The target was a tetratricopeptide repeat protein from Prevotella: MAEMKITNIRRKVATLLLLFISCTLTIAQSNPDSEELGKALEYFTAAKYHEALLIFQRLDKTYKLNNRFKAYIGLCYYNEWDYETAAKYLDKAIPQLEAFAPRERSVYYYAAGESHFNLKQYKEAIPYYNKTLTVCYDREKPNVYYRLGLCYMFMQDWKHAFLQYEKSQEAYKVYKNDENTQSRLAQIERMAEACWTKFAASLPKDTINLEKIRANLKAKQLPIKISIYTDSTSTDDNIIIPSKPNLPISPINLDKLFMNKLEVKDEN

The starting design was a 77-residue minibinder: SEEARMLMNLLPQVKAYLEADAGDEDDGLTDEEREEKEMAQALSMKAQFKKLLPASQIDVIQFIYDMLAEAERKAAQ

A model of the two together, with the target as the first chain:
């Protein structure tokens, strides 16, 4: 079943690439900036973000880079700790990438969330972390719930911070328990209790049955949807969403297929 | 924008084409009829691909590779 399904997908990919590449085989004059784009993509793939960014910035001034390349620029800024510029690029690019693969989108959503978080823009970060949860691997969710807990806590929304920390704890308990995970879980447990205490103190003084209120709040949450097919070969390394997407084919080979595909900006 | 609309129309078709279950014999088609339907779908997508600006064409090609990489990752689990 799985082997026949992947063989069928490979055949269909080959069919589409043959048809689509045949559309683009019109020979055009060599463009040195197409080679520079390839170099930027090689640097990006190798996590040499400052080198990639220098080239991307130059090209972005002259050409209409597509939204995926603008997202790559945003990721370069993110990895260089320029969160303001990263958020600017990612906020603009992400709406145009909604049809893209979930794994690729999770990288952009998380980086945008992290960029806004580091700018103390917690209201802006929350929607991105929620989008991350819809597309990330289950083993990545504990950290995303933790980030959401921090967002609500810094906004002094003690109820929602408590609930997000509880989800983070629940998700961490599903995965292999190592020293780093146990330390993080213990920290989150303390933060959840602190947030509960703050929320309980905000209730009317004559409120009774606090434990029943706590239990009811937890019971109203949807269970964490964790697949029983969670990758058993991936463990503690899966807590952090990658800082860039995987590129299955060398970007420079892709650019060679589309020589002279850079479009100059109008009236730049 | 019109270009973004064309991409939003084409990419789901590419995904559906790649993910279609080729082993479902309940469709009542012979192998030749199924292959002809599959090629007609691919040619329709080719026509849409030709209308895209070059940067969008690169996006579609990268999307196809991303779909393949995800499928290969799942098959290796």
């Amino acid at each position: 079943m799985a082997e026949m399904k992947i063989t069928n997908i490979r055949r269909k990919v080959a069919t589409l690439l043959l048809l689509f590449i045949s559309c683009t085989l019109t020979i055009a004059q060599s463009n040195p900036d197409s080679e520079e784009l390839g170099k930027a993509l090689e640097y990006f793939t190798a996590a040499k973000y400052h080198e990639a960014l220098l080239i991307f910035q130059r090209l972005d001034k002259t050409y209409k880079l597509n939204n995926r390349f603008k997202a790559y620029i945003g990721l370069c800024y993110y990895n260089e700790w320029d969160y303001e510029t990263a958020a600017k690029y990612l906020d603009k690019a992400i709406p145009q990438l909604e049809a893209f693969a979930p794994r690729e989108r999770s990288v952009y959503y998380y980086a945008a969330g992290e960029s806004h978080f580091n700018l103390k823009q917690y209201k802006e970060a929350i929607p991105y972390y929620n989008k991350t949860l819809t597309v990330c691997y289950d083993r990545e969710k504990p950290n995303v719930y933790y980030r959401l807990g921090l967002c609500y806590m810094f906004m002094q929304d003690w109820k929602h911070a408590f609930l997000q920390y509880e989800k983070s704890q629940e998700a961490y308990k599903v995965y292999k328990n190592d020293e780093n995970t146990q330390s993080r879980l213990a920290q989150i447990e303390r933060m959840a209790e602190a947030c509960w205490t703050k929320f309980a103190a905000s209730l009317p003084k004559d409120t009774i049955n606090l434990e029943k209120i706590r239990a009811n709040l937890k019971a109203k949450q949807l269970p964490i949807k964790i697949s029983i097919y969670t990758d058993s070969t991936s463990t503690d390394d899966n807590i952090i969403i990658p800082s860039k997407p995987n590129l299955p084919i060398s970007p420079i080979n892709l650019d060679k297929l589309f020589m002279n595909k850079l479009e100059v900006k109008d009236e730049n | 924008s019109e270009e973004a609309r064309m991409l939003m129309n084409l990419l789901p078709q590419v995904k559906a084409y790649l993910e279609a279950d080729a082993g479902d014999e309940d469709d009542g088609l012979t192998d030749e009829e199924r292959e002809e339907k599959e090629m007609a779908q691919a040619l329709s997508m080719k026509a849409q691909f030709k209308k895209l600006l070059p940067a969008s064409q690169i996006d579609v090609i990268q999307f196809i590779y991303d779909m393949l990489a995800e499928a290969e990752r799942k098959a290796a689990q």

The site centred on a target helix running from a basic stretch (R10, R11, K12) into a hydrophobic one (V13, L16, L17, L19, F20). All three binder helices met it, and helix 3 also reached target N66, R68, F100 and F258. All structures and outcomes here were computed, not measured. Each mutant was compared with the baseline, the best design up to that point.

The first mutant was A42→I/K50→R/Y65→L. In binder helix 2, A42 grazed target T15, L16 and L19, and K50 lay against target C23; Y65, in helix 3, contacted target L17, P248 and I249. Carrying these mutations, the modelled complex appeared about as stable as the baseline, which was kept. The binder shifted: I42 met target L19, R50 retained target C23, and L65 only brushed target L17. Added packing at position 42 may have offset losses at 65 and elsewhere.

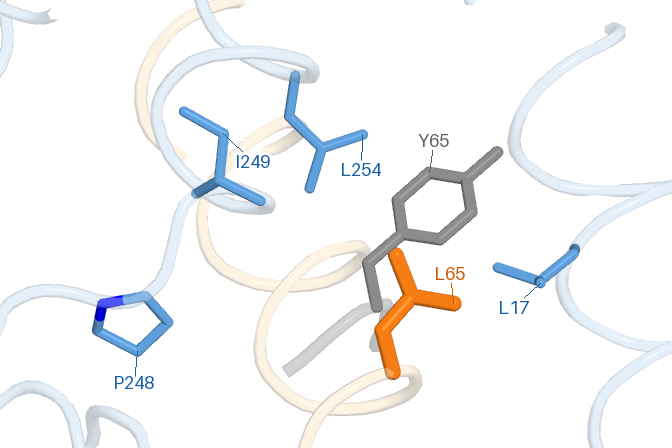
Y65→L is shown with the old side chain gray, the new one orange, and target L17, P248, I249 and L254 blue. Here and below, any dashes link polar atoms that lie close in one sampled model; some don't hold up in repeat predictions, and the text doesn't count them.

L43→F/I61→L/L68→F altered three hydrophobic contacts: binder L43 with target L19, I61 with target L17, F20, L254 and F258, and L68 with target R10 and V13. Under these mutations, the interface was predicted to weaken. No reliable pose emerged; perhaps the larger rings or altered branching fitted poorly despite remaining hydrophobic.

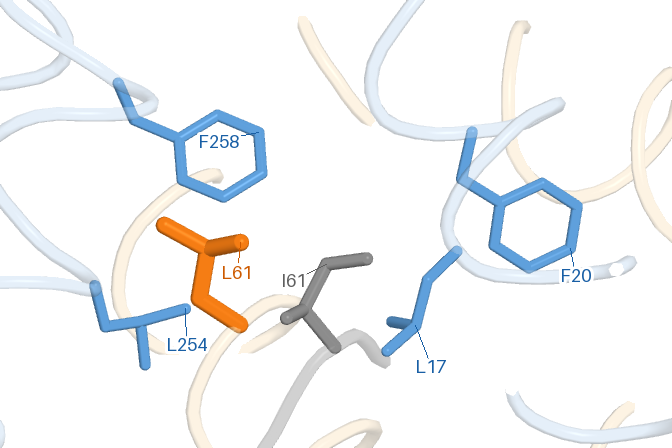
I61→L is overlaid on the baseline pose beside target L17, F20, L254 and F258.

In M39→Y/D59→P/E72→R, binder M39 had skimmed target T15 and L19, D59 had hydrogen-bonded to target N66 and R68, and E72 had formed a salt bridge with target R10. The combination probably impaired binding, according to the prediction, and the binder's placement was uncertain. Proline could have distorted helix 3, and arginine could have repelled target R10.

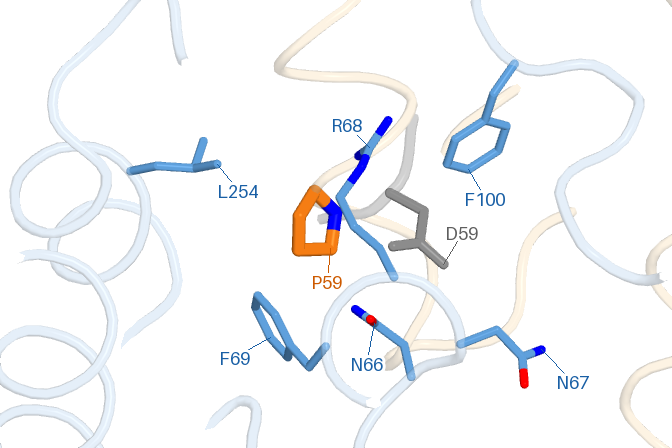
D59→P is overlaid on the baseline pose near target N66, R68 and F100.

A20→Q/A55→Q/Q57→G replaced two binder alanines whose backbones hydrogen-bonded to target K12 and N66, respectively, and a glutamine resting on target F258. The modelled complex appeared less stable than the baseline and lacked a dependable pose. Glycine may have loosened the start of helix 3, or the new glutamines crowded close backbone contacts.

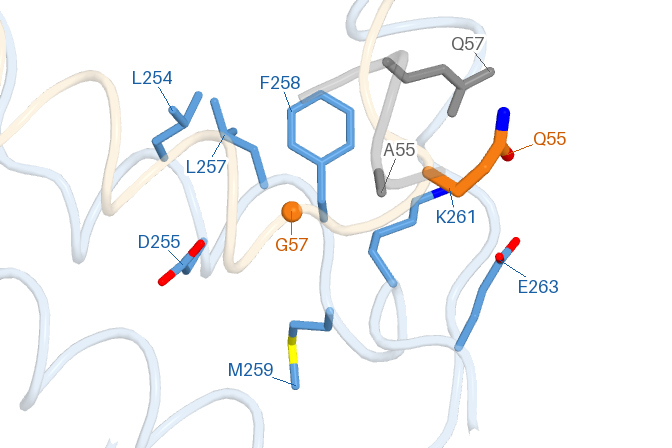
Q57→G and A55→Q are overlaid on the baseline pose near target L254, F258 and K261.

A22→S/I61→Y/Y65→I changed a binder loop residue that grazed target N8, along with two helix 3 residues that shared target L17. The interface was predicted to become weaker, and its geometry was unresolved. One possible cause was the burial of a bulky, hydroxyl-bearing ring among the hydrophobic groups around binder position 61.

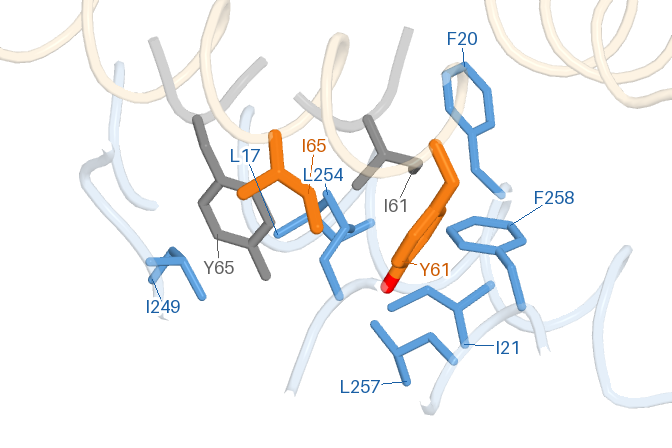
I61→Y and Y65→I are overlaid on the baseline pose beside target L17, F20, I249 and F258.

A42→I/I61→D/Y65→V revisited that helix 3 pair and the binder alanine near target L19. These mutations were expected to impair binding, and no trustworthy pose was found. Because A42→I and a smaller residue at 65 had been tolerated together earlier, suspicion fell on the aspartate, whose charge would be costly to bury, although it was not tested alone.

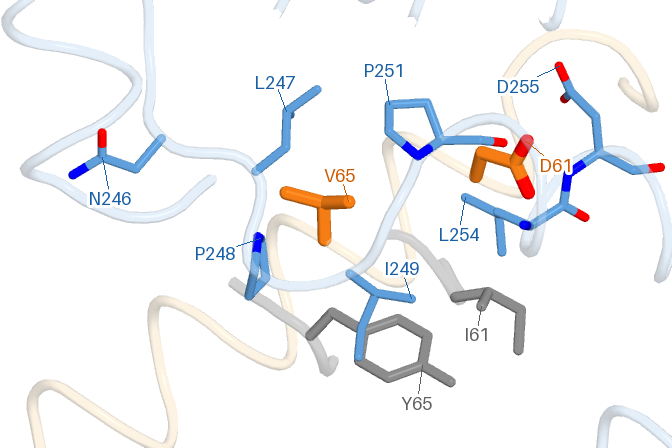
I61→D and Y65→V are overlaid on the baseline pose near target P248, I249 and L254.

In K46→R/K51→G/M67→V, binder K46 had stretched from helix 2 across target L19, F20 and C23, whereas K51 and M67 had no persistent partners. Carrying these mutations, the modelled complex appeared far more stable, and the mutant became the baseline. Binder R46 still lay against target L19 and F20, adding a hydrogen bond to the backbone of the former and a salt bridge with target E267. G51 and V67 made no lasting contact. The pose shifted, bringing binder P54 and A55 onto target Y63 and letting Q57 hydrogen-bond to target S34, while binder L11 left target A99 and F100, and F49 left target C23. Arginine's longer reach and multiple hydrogen-bond donors plausibly helped, but the other mutations might have contributed to the rearrangement.

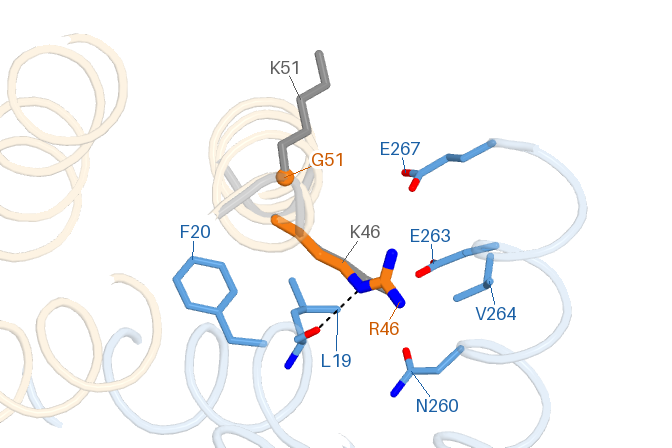
K46→R and K51→G are shown near target L19, F20 and E267, with the previous binder overlaid on the mutant's pose.

F49→Y/F63→H/A69→G involved binder F49, which touched target F20 and I21, F63, which had no regular partner, and A69, which touched target F100. The interface was predicted to become far weaker, with no reliable pose. Greater polarity at either aromatic position, or a more flexible helix 3, could have been responsible; the contacts did not distinguish these possibilities.

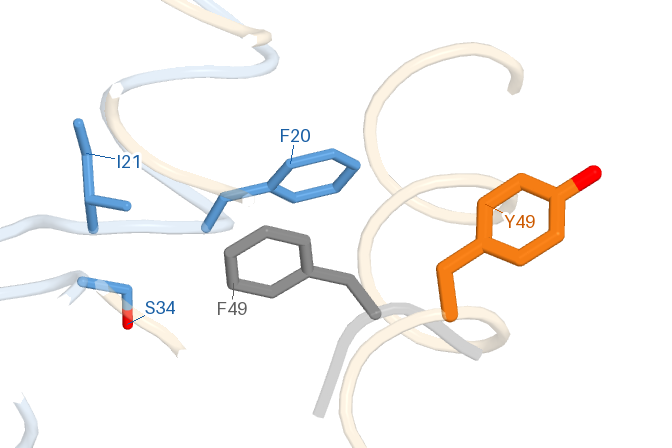
F49→Y is overlaid on the baseline pose beside target F20, I21 and S34.

In T30→D/I58→A/A69→P, binder T30 was a loop residue without lasting contacts, I58 sat against target L37 and Y63, and A69 against target F100. The prediction was that binding probably suffered severely, and the pose was indeterminate. Truncating I58 would remove hydrophobic packing, and proline might have kinked helix 3.

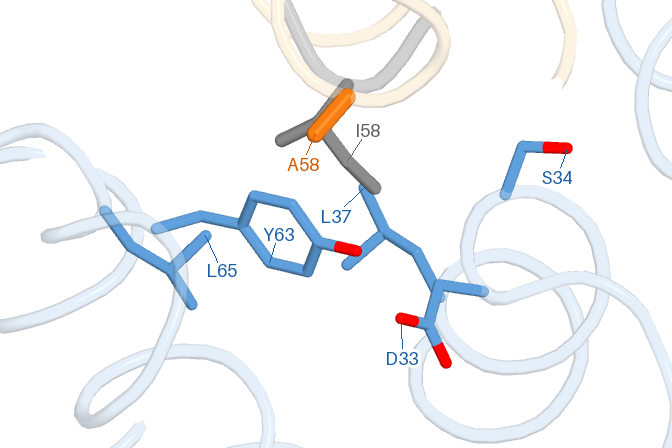
I58→A is overlaid on the baseline pose near target D33, L37 and Y63.

A4→Q/F49→Y/A69→G again changed the binder residues facing target F20, I21 and F100, this time with A4, a helix 1 residue lacking a consistent partner. The modelled complex appeared more stable, and this mutant became the baseline. Q4 stayed off the interface, Y49 retained target F20, and G69 merely brushed target R68 and A101. Binder I61 exchanged target S34 for L17 and F20, a better hydrophobic match that may explain the gain, though no single mutation could be credited. The contrast with F49→Y/F63→H/A69→G implicated F63→H in that earlier loss, possibly through the binder's own fold, unless A4→Q was strongly compensating.

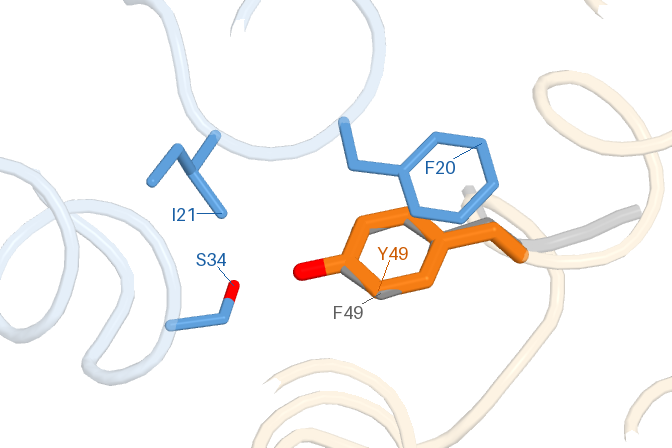
F49→Y is shown beside target F20, I21 and S34.

In E38→Q/M39→Q/L68→E, binder E38 had formed salt bridges with target R11 and K12, M39 had lightly touched target T15 and L19, and L68 had lain against target R10 and P248. Under these mutations, the predicted interface became far weaker and could not be placed reliably. Neutralizing E38 and putting a charge at a packing position were both plausible causes, even with target R10 nearby.

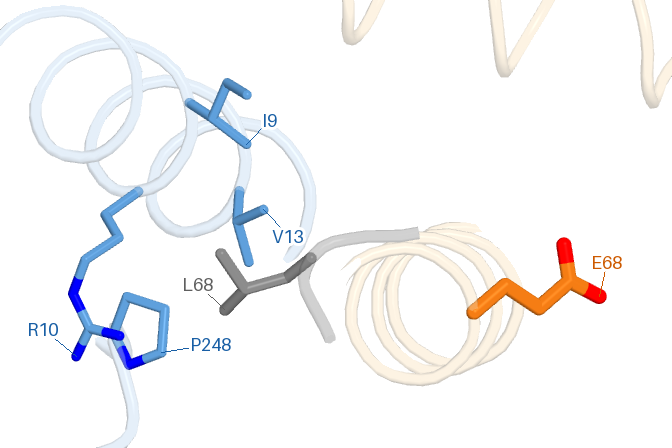
L68→E is overlaid on the baseline pose near target R10, V13 and P248.

E38→T/I58→V/E72→D shortened both binder glutamates paired with the target's basic stretch, and the isoleucine contacting target D33, L37 and Y63. Binding was expected to be greatly impaired, and no dependable pose emerged. Threonine could not sustain salt bridges, and even the two conservative mutations may have left side chains short of their partners.

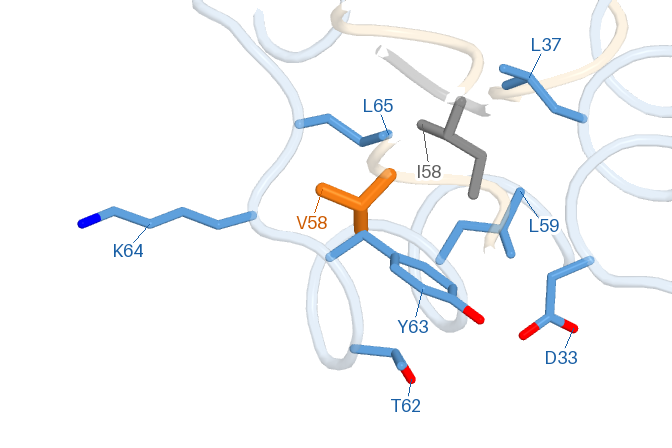
I58→V is overlaid on the baseline pose beside target D33, L37 and Y63.

E38→L/I58→F/I61→F removed the binder's charge opposite target R11 and K12 and enlarged the two isoleucines that shared target L37. The modelled complex appeared far less stable than the baseline, with an uncertain arrangement. Extra hydrophobic bulk seemingly could not replace charge pairing, and the rings may have been too large for the site.

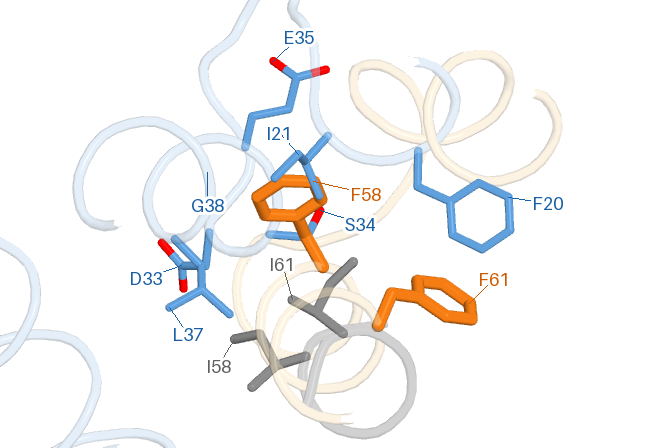
I61→F and I58→F are overlaid on the baseline pose near target F20, I21, S34 and L37.

In L43→A/R46→K/Y49→M, all three original helix 2 residues had helped cover target L19 and F20, with binder R46 supplying the hydrogen bond to the target backbone. The interface was predicted to weaken sharply, and no credible pose remained. Lysine had supported a defined pose in the starting design, so the loss may have reflected thinner packing across this patch as well as the missing arginine.

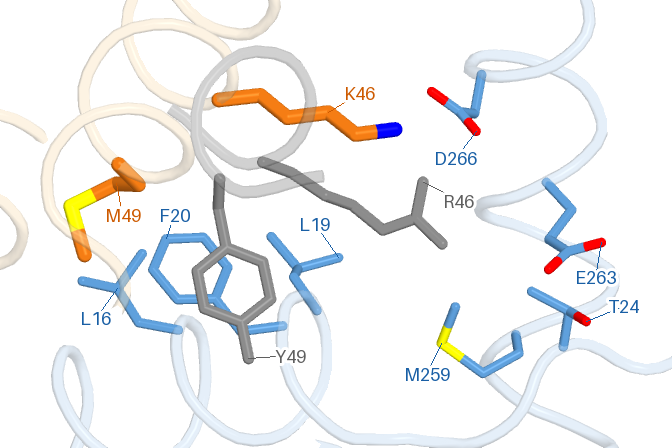
R46→K and Y49→M are overlaid on the baseline pose beside target L16, L19 and F20.

In L18→W/I58→S/Q62→H, binder L18 had contacted target K12, V13 and L16 from helix 1, I58 had met target D33, L37 and Y63, and Q62 had hydrogen-bonded to the backbone of target N66. By prediction, the combination probably impaired binding greatly, leaving the pose unresolved. Tryptophan may have crowded the target helix, serine given up hydrophobic packing, or histidine missed the hydrogen bond.

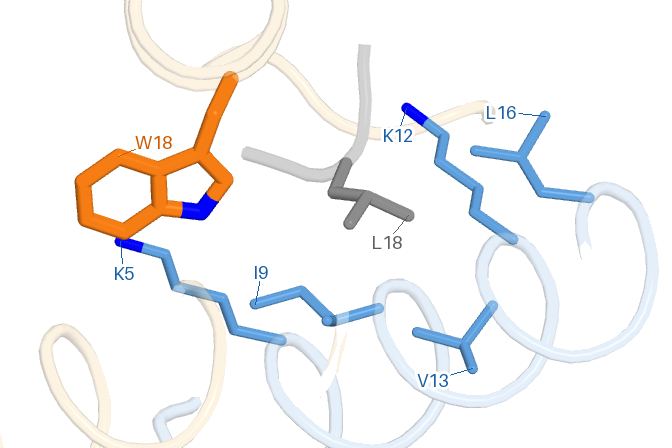
L18→W is overlaid on the baseline pose near target K12, V13 and L16.

The best design carried A4→Q/K46→R/F49→Y/K51→G/M67→V/A69→G and was predicted to bind far better than the start, through a confidently modelled interface: SEEQRMLMNLLPQVKAYLEADAGDEDDGLTDEEREEKEMAQALSMRAQYKGLLPASQIDVIQFIYDVLGEAERKAAQ

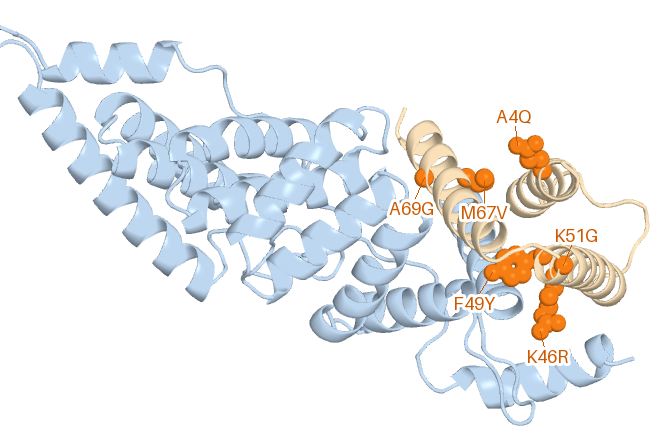
The whole final complex is shown with the target pale blue, the binder pale orange, and side chains differing from the start as orange spheres.

Overall, the predictions favored a binder that covered target V13, L16, L17, L19 and F20 with closely fitting, largely nonpolar side chains: Y17, L18, L43, M45, Y49, V60, I61, I64 and Y65. Binder I58 extended this packing to target L37 and Y63, and L68 to target R10 and P248. Around it, they favored acidic binder residues opposite basic ones (E38 with target R11 and K12, D66 with target R68, E72 with target R10), and hydrogen-bond donors at R46 and Q62 that reached the target backbone.

The predictions disfavored mutants that resized or added polarity to binder I58 and I61, removed or shortened the glutamates at 38 and 72, put proline in helix 3, or replaced F63 with histidine. Because mutations always came in groups, these preferences for individual positions remained inferences.